The binder covers a largely hydrophobic surface on a bacterial protein of the polyketide cyclase / dehydrase and lipid transport family. Helices rich in valine, leucine and phenylalanine form much of it, alongside strands and loops that carry aromatic and positively charged side chains.

Target: MADTYTVSRTLVVDAPPERVHAQLADFHRWAAWSPWEDVDPALERSYEGAGSGVGAVYRWSGNRRAGRGRMEITESRPPALVRVDLTFEKPFKAHNDTWFEVVPEGAGSRVTWTMTGRLTVVTRLMGLFSSMDKFLGPDFEKGLQRLKTVSESAAA

Starting minibinder, 81 residues: GLTLDELLALVKKYMKMFYNGEYEKWSEKDFEDLTMDDYADVTFDDLMAGDVNDPDYQKLIAQIAMIVLYMYEMGGDFDFN

In silico complex, binder last:
């Protein structure tokens, strides 16, 4: 039985849950907020499948740091959930399950971003140098803060 | 074999080398198409029992160090100095 790690971050967004979910369910919109979009300014992107929601597929290919991979939305329950299957192909093959939960909070939303991955000797070594929380958490916080900005400024 | 501290130091040594562009006897092609699943059955006991003079062991540690380095570089959180 393979063990897993889990990293999660939460941020309050002053936008209705439906507006936040719309940002998450459409990979074309991720370019404006994803914490990893800064890695390669020449990143190649392609979009397949559904335009948004379940079955939407996003592929990227970039420099060595950005790598190559794909994401697929496997579950979308407006306005509360978007779940994504994240597959890395280059420079190393890996797989993660990641999802966003959106809960009403006042007139806004509480958004939680969670990722799980397989514990291997590699990820355990990473955890000994630093915690997986310290490794991934800041990127999640950056992404959520950017998601907050675009969601709050979006004129739907 | 190695203690855990010695293993961590060895991994960090290779990470620092690769961060500085120093690949020693390996080329970047030695690190293409690696998969996390290739290490699913490798344990800390396996790594600590290794012979640091064995070229196959050295390559295994180097490959692991490259993956760890890549993941830290994506996070932007690692400082060797």
């Amino acid at each position: 039985m393979a063990d897993t790690y889990t990293v999660s971050r939460t941020l309050v967004v002053d936008a209705p849950p439906e507006r936040v979910h719309a940002q998450l369910a459409d990979f074309h919109r991720w370019a404006a907020w994803s914490p990893w979009e800064d890695v390669d300014p020449a990143l190649e992107r392609s979009y397949e499948g559904a335009g948004s929601g379940v079955g939407a597929v996003y592929r990227w290919s970039g420099n060595r740091r950005a790598g190559r991979g794909r994401m697929e939305i496997t579950e979308s329950r407006p306005p509360a959930l978007v779940r994504v299957d994240l597959t890395f192909e280059k420079p190393f093959k890996a797989h993660n399950d990641t999802w966003f939960e959106v809960v009403p909070e006042g007139a806004g939303s509480r958004v939680t971003w969670t990722m799980t991955g397989r514990l291997t000797v590699v990820t355990r070594l990473m955890g000994l140098f630093s915690s997986m929380d310290k490794f991934l958490g800041p990127d999640f916080e950056k992404g959520l803060q950017r998601l907050k900005t675009v969601s709050e400024s979006a004129a739907a | 074999g190695l203690t855990l501290d010695e293993l961590l130091a060895l991994v960090k040594k290779y990470m620092k080398m690769f961060y500085n562009g120093e690949y020693e006897k390996w080329s970047e092609k030695d690190f293409e198409d690696l998969t996390m699943d290739d290490y699913a059955d490798v344990t800390f006991d396996d790594l600590m029992a290794g012979d640091v003079n064995d070229p196959d062991y050295q390559k295994l540690i180097a490959q692991i160090a490259m993956i760890v380095l890549y993941m830290y570089e994506m996070g932007g959180d690692f400082d060797f100095n």

All structures here, and all verdicts on whether binding rises, falls or holds, are computed rather than measured. Each design mutates the best binder so far, called the template, and is compared with it.

## Design 1

What happens when helix 3 takes Ile64Phe and Ile67Val?

Prediction: Computed binding is about unchanged. The original Ile67 lies against target Phe92 and Val122, but the variant cannot be placed reliably, so its contacts offer no explanation. The starting binder remains the template.

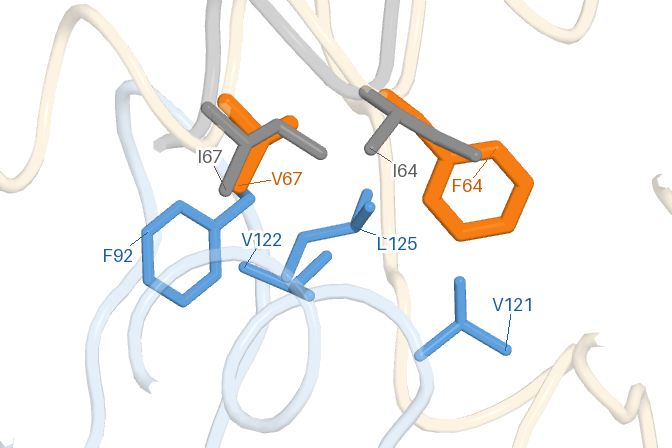
Ile64Phe and Ile67Val near target Phe92 and Val122, with old side chains gray, new ones orange and target residues blue. Only one of the repeated predictions is pictured each time, with dashes for its possible hydrogen bonds; some don't hold up in repeat predictions, and the text doesn't count them.

## Design 2

What does Gly75Phe do in helix 3?

Prediction: Computed binding goes up sharply. Glycine only grazes target Phe135 and Asp139, whereas phenylalanine nestles among target Trp36, Phe88, Phe135 and Leu136, probably filling vacant hydrophobic space. This design becomes the template.

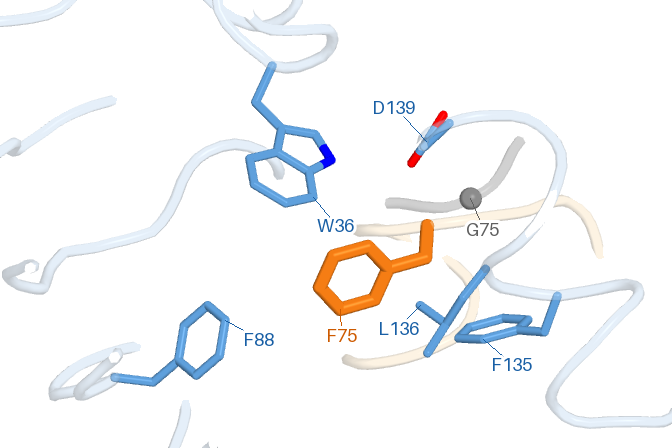
Gly75Phe among target Trp36, Phe88, Phe135 and Leu136.

## Design 3

How do Asp33Asn in a loop and Met66Tyr in helix 3 fare?

Prediction: Computed binding goes down. Neutral asparagine gives up aspartate's salt bridge to target Lys90, a plausible cause, while either residue at 66 merely brushes target Arg64.

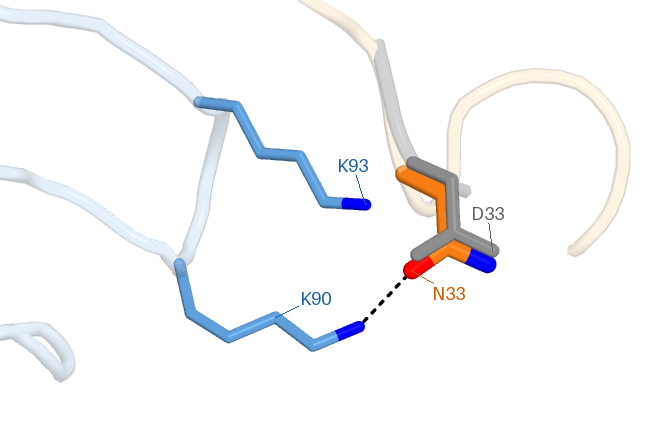
Asp33Asn beside target Lys90 and Lys93.

## Design 4

What follows from Leu8Met, Val11Ala and Lys12Ala in helix 1?

Prediction: A loss. Binder positions 8 and 12 still reach target Phe129, but Ala11 does not, which may leave that ring less well covered.

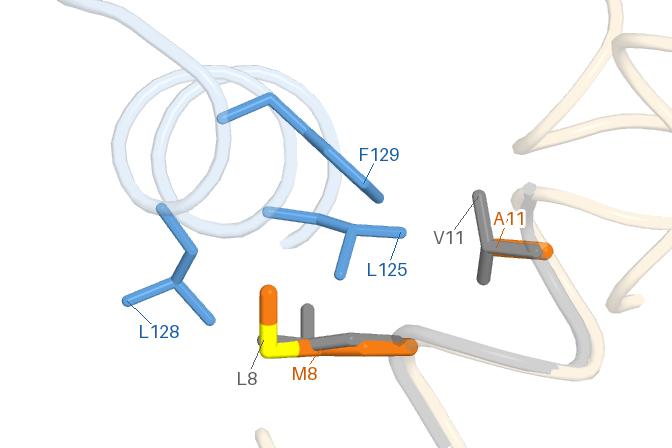
Leu8Met and Val11Ala near target Leu125, Leu128 and Phe129.

## Design 5

What if Phe44Ile in helix 2 accompanies Tyr72Phe in helix 3?

Prediction: Computed binding falls. Phe44 spans target Val121, Arg124, Leu125 and Leu128, while the smaller isoleucine reaches only Leu125. Phe72 keeps target Phe129 and Phe135 and adds Met126.

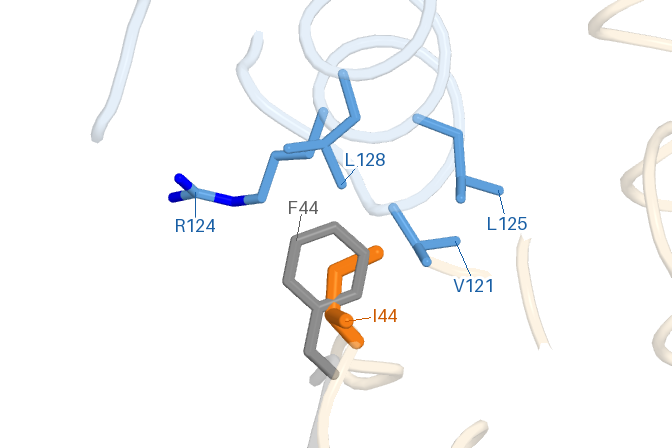
Phe44Ile facing target Val121, Arg124, Leu125 and Leu128.

## Design 6

And Phe44Ile alone?

Prediction: Again a loss, so this mutation is costly by itself in this template. Its contacts shrink to target Leu125 as before, suggesting that the broad ring covers this helix better.

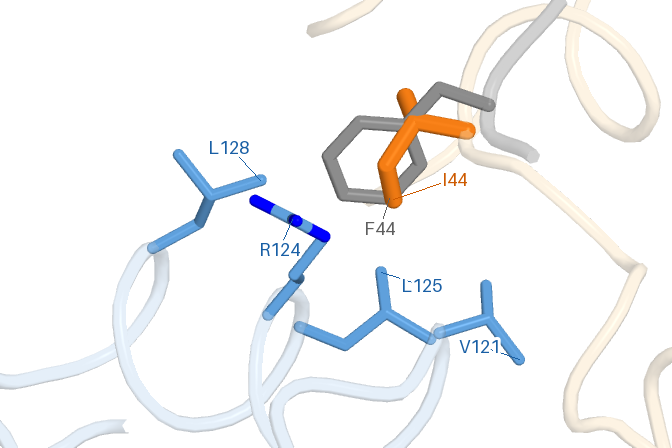
Phe44Ile with target Val121, Arg124, Leu125 and Leu128.

## Design 7

Where do the loop mutation Asp37Gln and helix 3's Phe75Trp lead?

Prediction: To a large loss. Glutamine forfeits the salt bridge to target Arg118, and tryptophan, though bigger than phenylalanine, no longer meets target Trp36. Either could be responsible.

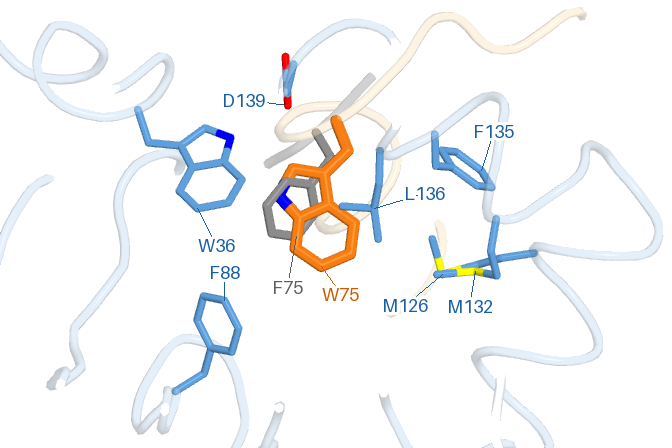
Phe75Trp amid target Trp36, Phe88, Phe135 and Leu136.

## Design 8

What about Thr35Gln in the loop, with Met74Asp and Gly76Tyr around the end of helix 3?

Prediction: Computed binding drops steeply. Asp74 trades hydrophobic contact with target Phe88 for a salt bridge to target Arg65, and Tyr76 finds no lasting partner. Gln35 still touches target Lys93, but binder Leu34 loses its backbone hydrogen bond there. The new charge pair apparently cannot compensate.

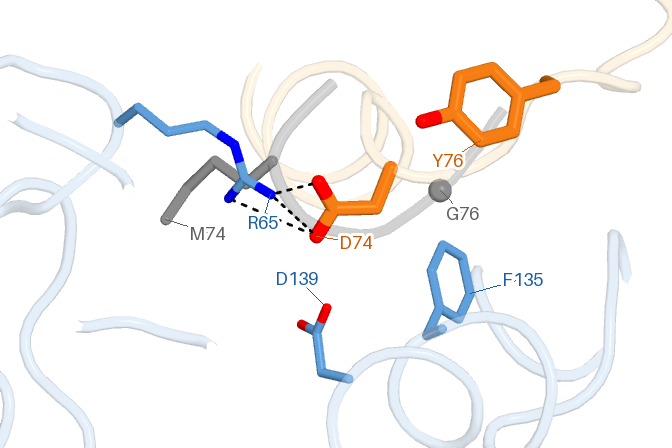
Met74Asp and Gly76Tyr near target Arg65 and Phe135, with the old binder laid onto the new pose.

## Design 9

How does Phe44Gln fare alongside Tyr72Phe?

Prediction: A large loss. Polar glutamine only skims target Val121 and Leu128. Phe72 has the same partners as in design 5, which points to lost hydrophobic packing at 44 as the likelier cause.

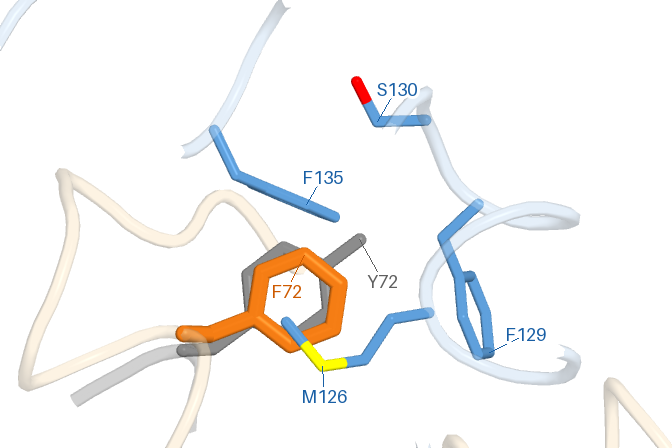
Tyr72Phe beside target Met126, Phe129 and Phe135.

## Design 10

What comes of Met36Val in the loop plus Ile67Trp in helix 3?

Prediction: Computed binding goes far down. Met36 fits among target Phe92, Ala94, Thr120, Val122 and Thr123. Valine, apparently too short, keeps only Thr120 and the backbone hydrogen bond to target Lys93. Trp67 retains isoleucine's partners, though its bulk may also matter.

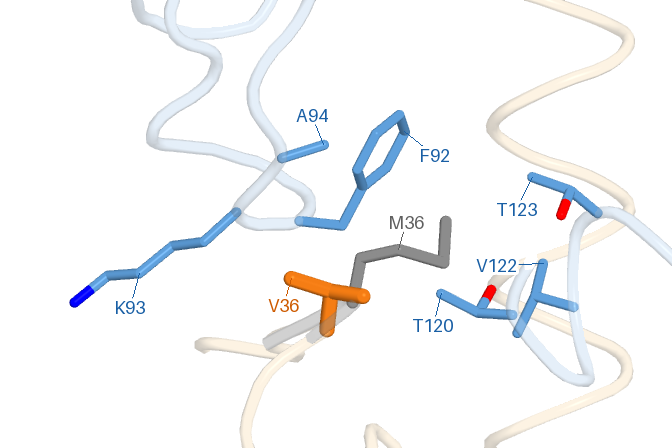
Met36Val near target Phe92, Lys93, Ala94 and Thr120.

## Design 11

How does the template respond to Met36Glu with Tyr70Asn in helix 3?

Prediction: With a loss. Charged Glu36 loses methionine's snug packing and its backbone bond to target Lys93. Asn70 hydrogen-bonds to target Arg64 but lets go of target Phe92. Reduced nonpolar contact at either site could contribute.

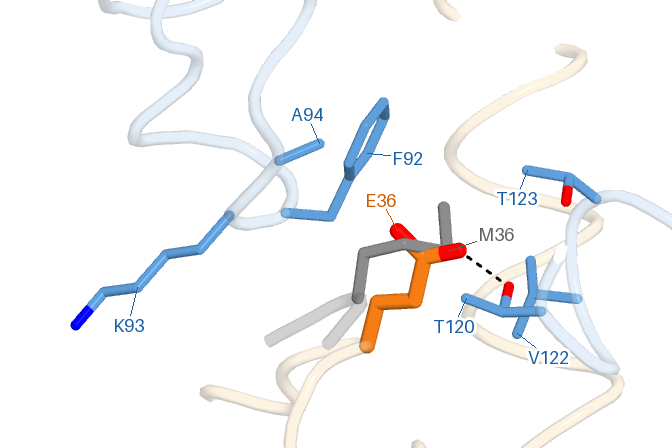
Met36Glu near target Lys93, Ala94, Thr120 and Thr123.

## Design 12

What do Thr35Ser in the loop and Val68Met in helix 3 bring?

Prediction: A gain. Serine preserves the contact with target Lys93, while the longer methionine adds target Leu125 to Met126 and Phe129. That reach may explain the result, although neither mutation is tested alone. Both enter the template.

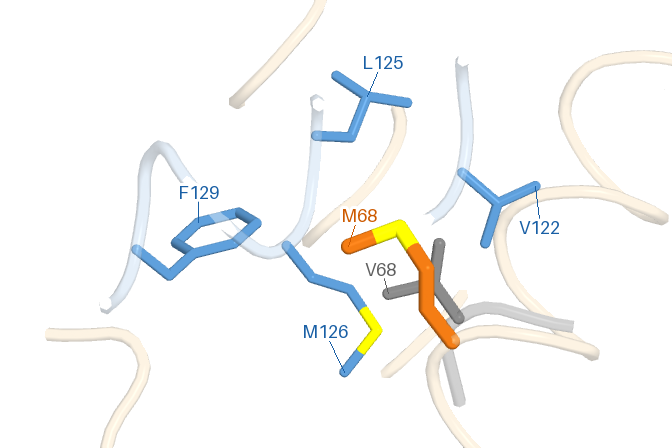
Val68Met beside target Leu125, Met126 and Phe129.

## Design 13

What happens with Leu8Val in helix 1, Tyr39Trp in the loop and Leu47Phe in helix 2?

Prediction: A large loss. Trp39 gives up tyrosine's backbone hydrogen bond to target Val121 and its packing with Val122. Binder Asp37 also loses its salt bridge, suggesting a displaced loop. Val8 loses target Phe129, while Phe47 stays on target Val121.

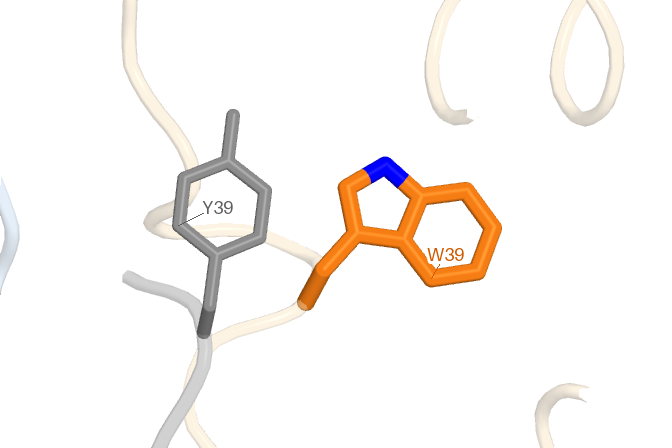
Tyr39Trp, with the old binder laid onto the new pose and no target residue near enough to draw.

## Design 14

What if Met36Glu and Tyr70Asn return, joined by Phe80Leu near the C-terminus?

Prediction: Computed binding holds roughly level, and the template stays. This time Glu36 keeps the backbone bond to target Lys93, touches target Ala94 and Arg118, and hydrogen-bonds to the backbone of target His95, perhaps offsetting lost packing. Asn70 behaves as before, and position 80 makes no stable contact.

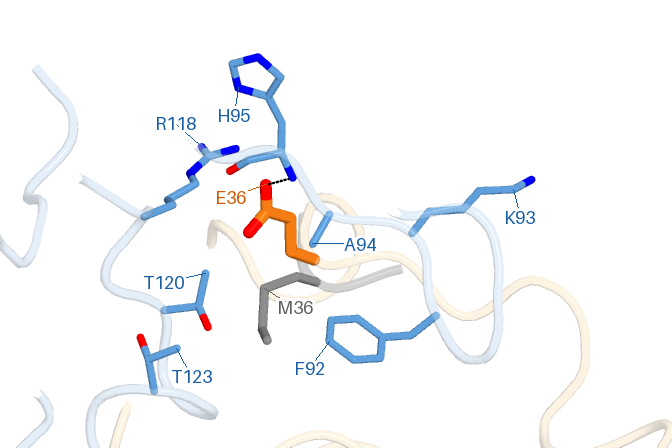
Met36Glu with target Lys93, Ala94, His95 and Arg118.

## Design 15

How does Phe18Leu in helix 1 combine with Phe44Ile and Tyr70Asn?

Prediction: Computed binding goes up, and all three join the template. Their own contacts do not explain why. Position 18 has no steady target partner, Ile44 keeps only target Arg124 and Leu125, and Asn70 only target Pro91 and Phe92. Elsewhere, binder Tyr39 and Ile64 gain target Val121, so the binder may settle differently. Phe44Ile, unfavorable alone earlier, is at least tolerated here.

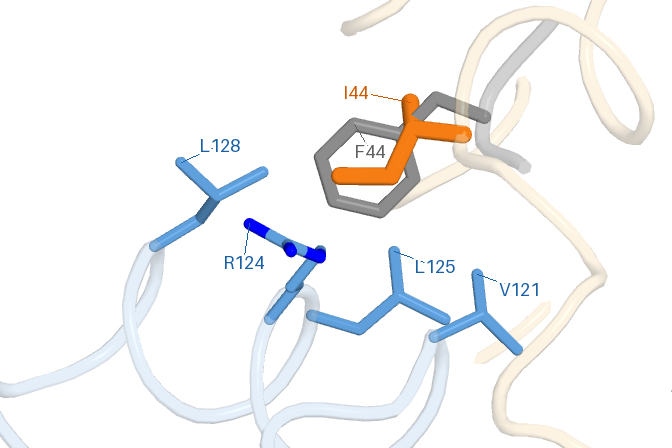
Phe44Ile alongside target Val121, Arg124, Leu125 and Leu128.

## Design 16

What does Glu73Met do in helix 3?

Prediction: Little changes, and the template is kept. Packing against target Arg64 replaces a salt bridge to it, and the backbone hydrogen bond to target Arg65 survives. The charge here seems dispensable.

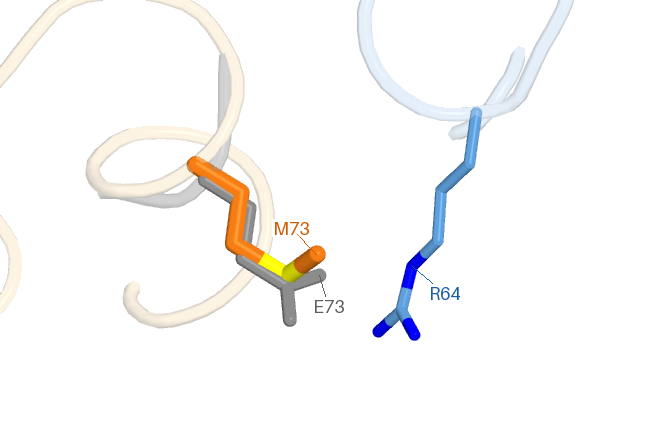
Glu73Met next to target Arg64.

## Design 17

What about Leu4Ile in helix 1, together with Tyr39Phe and Glu73Tyr?

Prediction: Computed binding goes down. Ile4 still touches target Leu128, but Phe39 loses its backbone bond and packing with target Val121. Tyr73 rests on target Arg64 with neither the salt bridge nor the bond to target Arg65. The missing hydrogen bonds may be the cost.

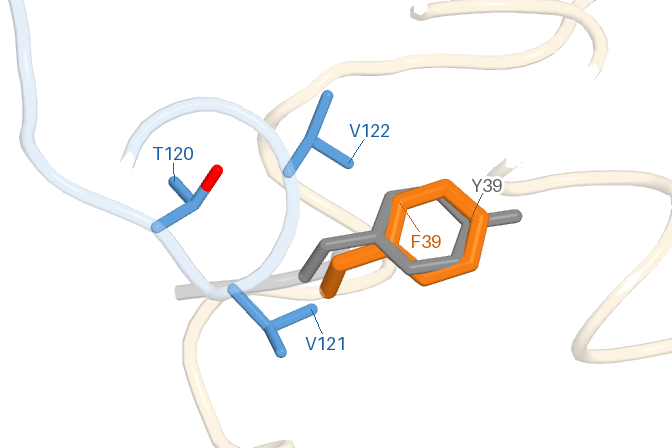
Tyr39Phe near target Thr120, Val121 and Val122.

## Design 18

Where do Leu4Tyr and Ile67Val take the template?

Prediction: To a large loss. Both positions keep their target partners, Leu128 for Tyr4 and Phe92 and Val122 for Val67. Binder Leu8 loses target Phe129 and binder Ile44 loses target Arg124, but these shifts hardly explain so large an effect.

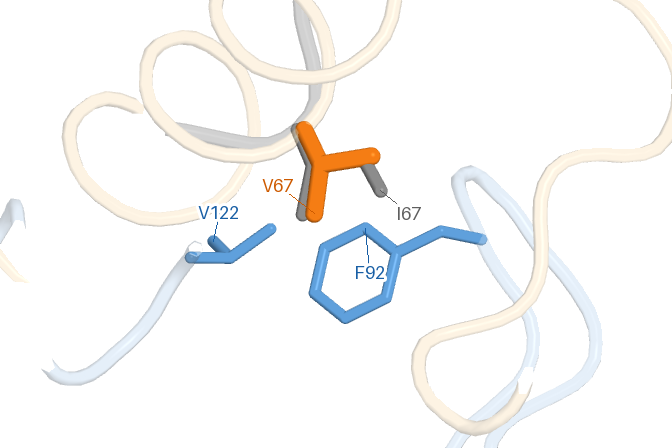
Ile67Val beside target Phe92 and Val122.

## Design 19

What does Met36Phe do on its own?

Prediction: Computed binding falls sharply. The ring keeps most of methionine's partners but misses target Thr120, and binder Tyr39 loses its backbone bond to target Val121 and its contact with target Val122. A rigid ring probably disturbs a loop that flexible methionine fits.

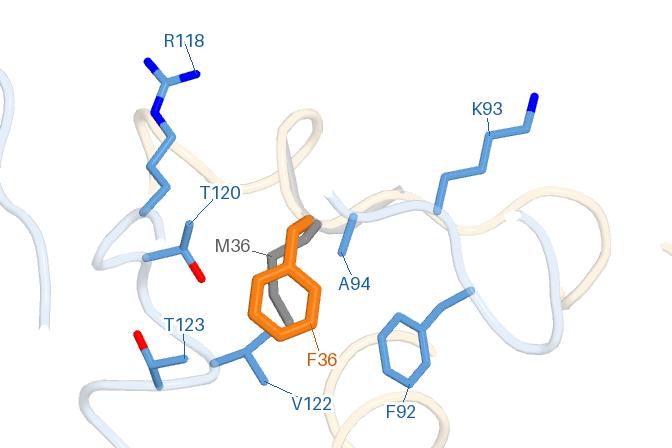
Met36Phe among target Phe92, Ala94, Thr120 and Val122.

## What the target wants

Design 15 is the best overall, with a large predicted gain over the start and a confidently modelled interface. It carries Phe18Leu, Thr35Ser, Phe44Ile, Val68Met, Tyr70Asn and Gly75Phe.

Its sequence: GLTLDELLALVKKYMKMLYNGEYEKWSEKDFEDLSMDDYADVTIDDLMAGDVNDPDYQKLIAQIAMIMLNMYEMFGDFDFN

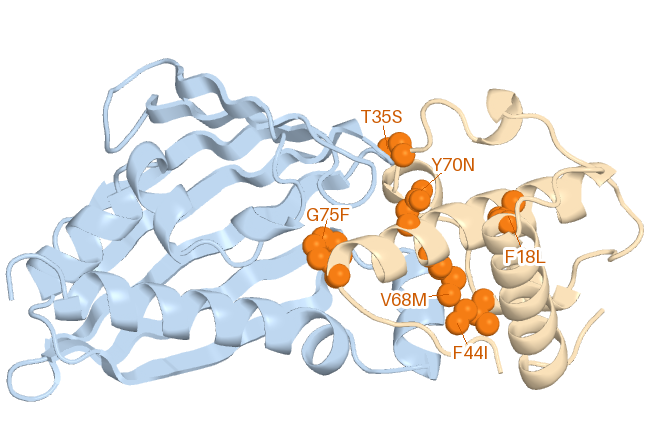
The final complex, with the target pale blue, the binder pale orange and side chains that differ from the start as orange spheres.

The predictions favor a hydrophobic face on binder helix 3. The clearest case is phenylalanine at 75, set among target Trp36, Phe88, Phe135 and Leu136. Binder Ile67, Met68, Met71 and Met74 extend that face, while Leu4 and Leu8 on helix 1 cover target Leu128 and Phe129.

In the binder's loop, they favor flexible methionine at 36 and tyrosine at 39, whose backbones bond to target Lys93 and Val121, and aspartates at 33 and 37 to pair with target Lys90 and Arg118. Position 44 is best kept hydrophobic: phenylalanine wins the direct comparison, though isoleucine serves in the final combination.

The computed results argue against neutralizing those aspartates, putting valine or phenylalanine at 36, making 44 or 74 polar, and placing tryptophan at 39 or 75. Of these, only Met36Phe is tested alone, so the other warnings are less certain.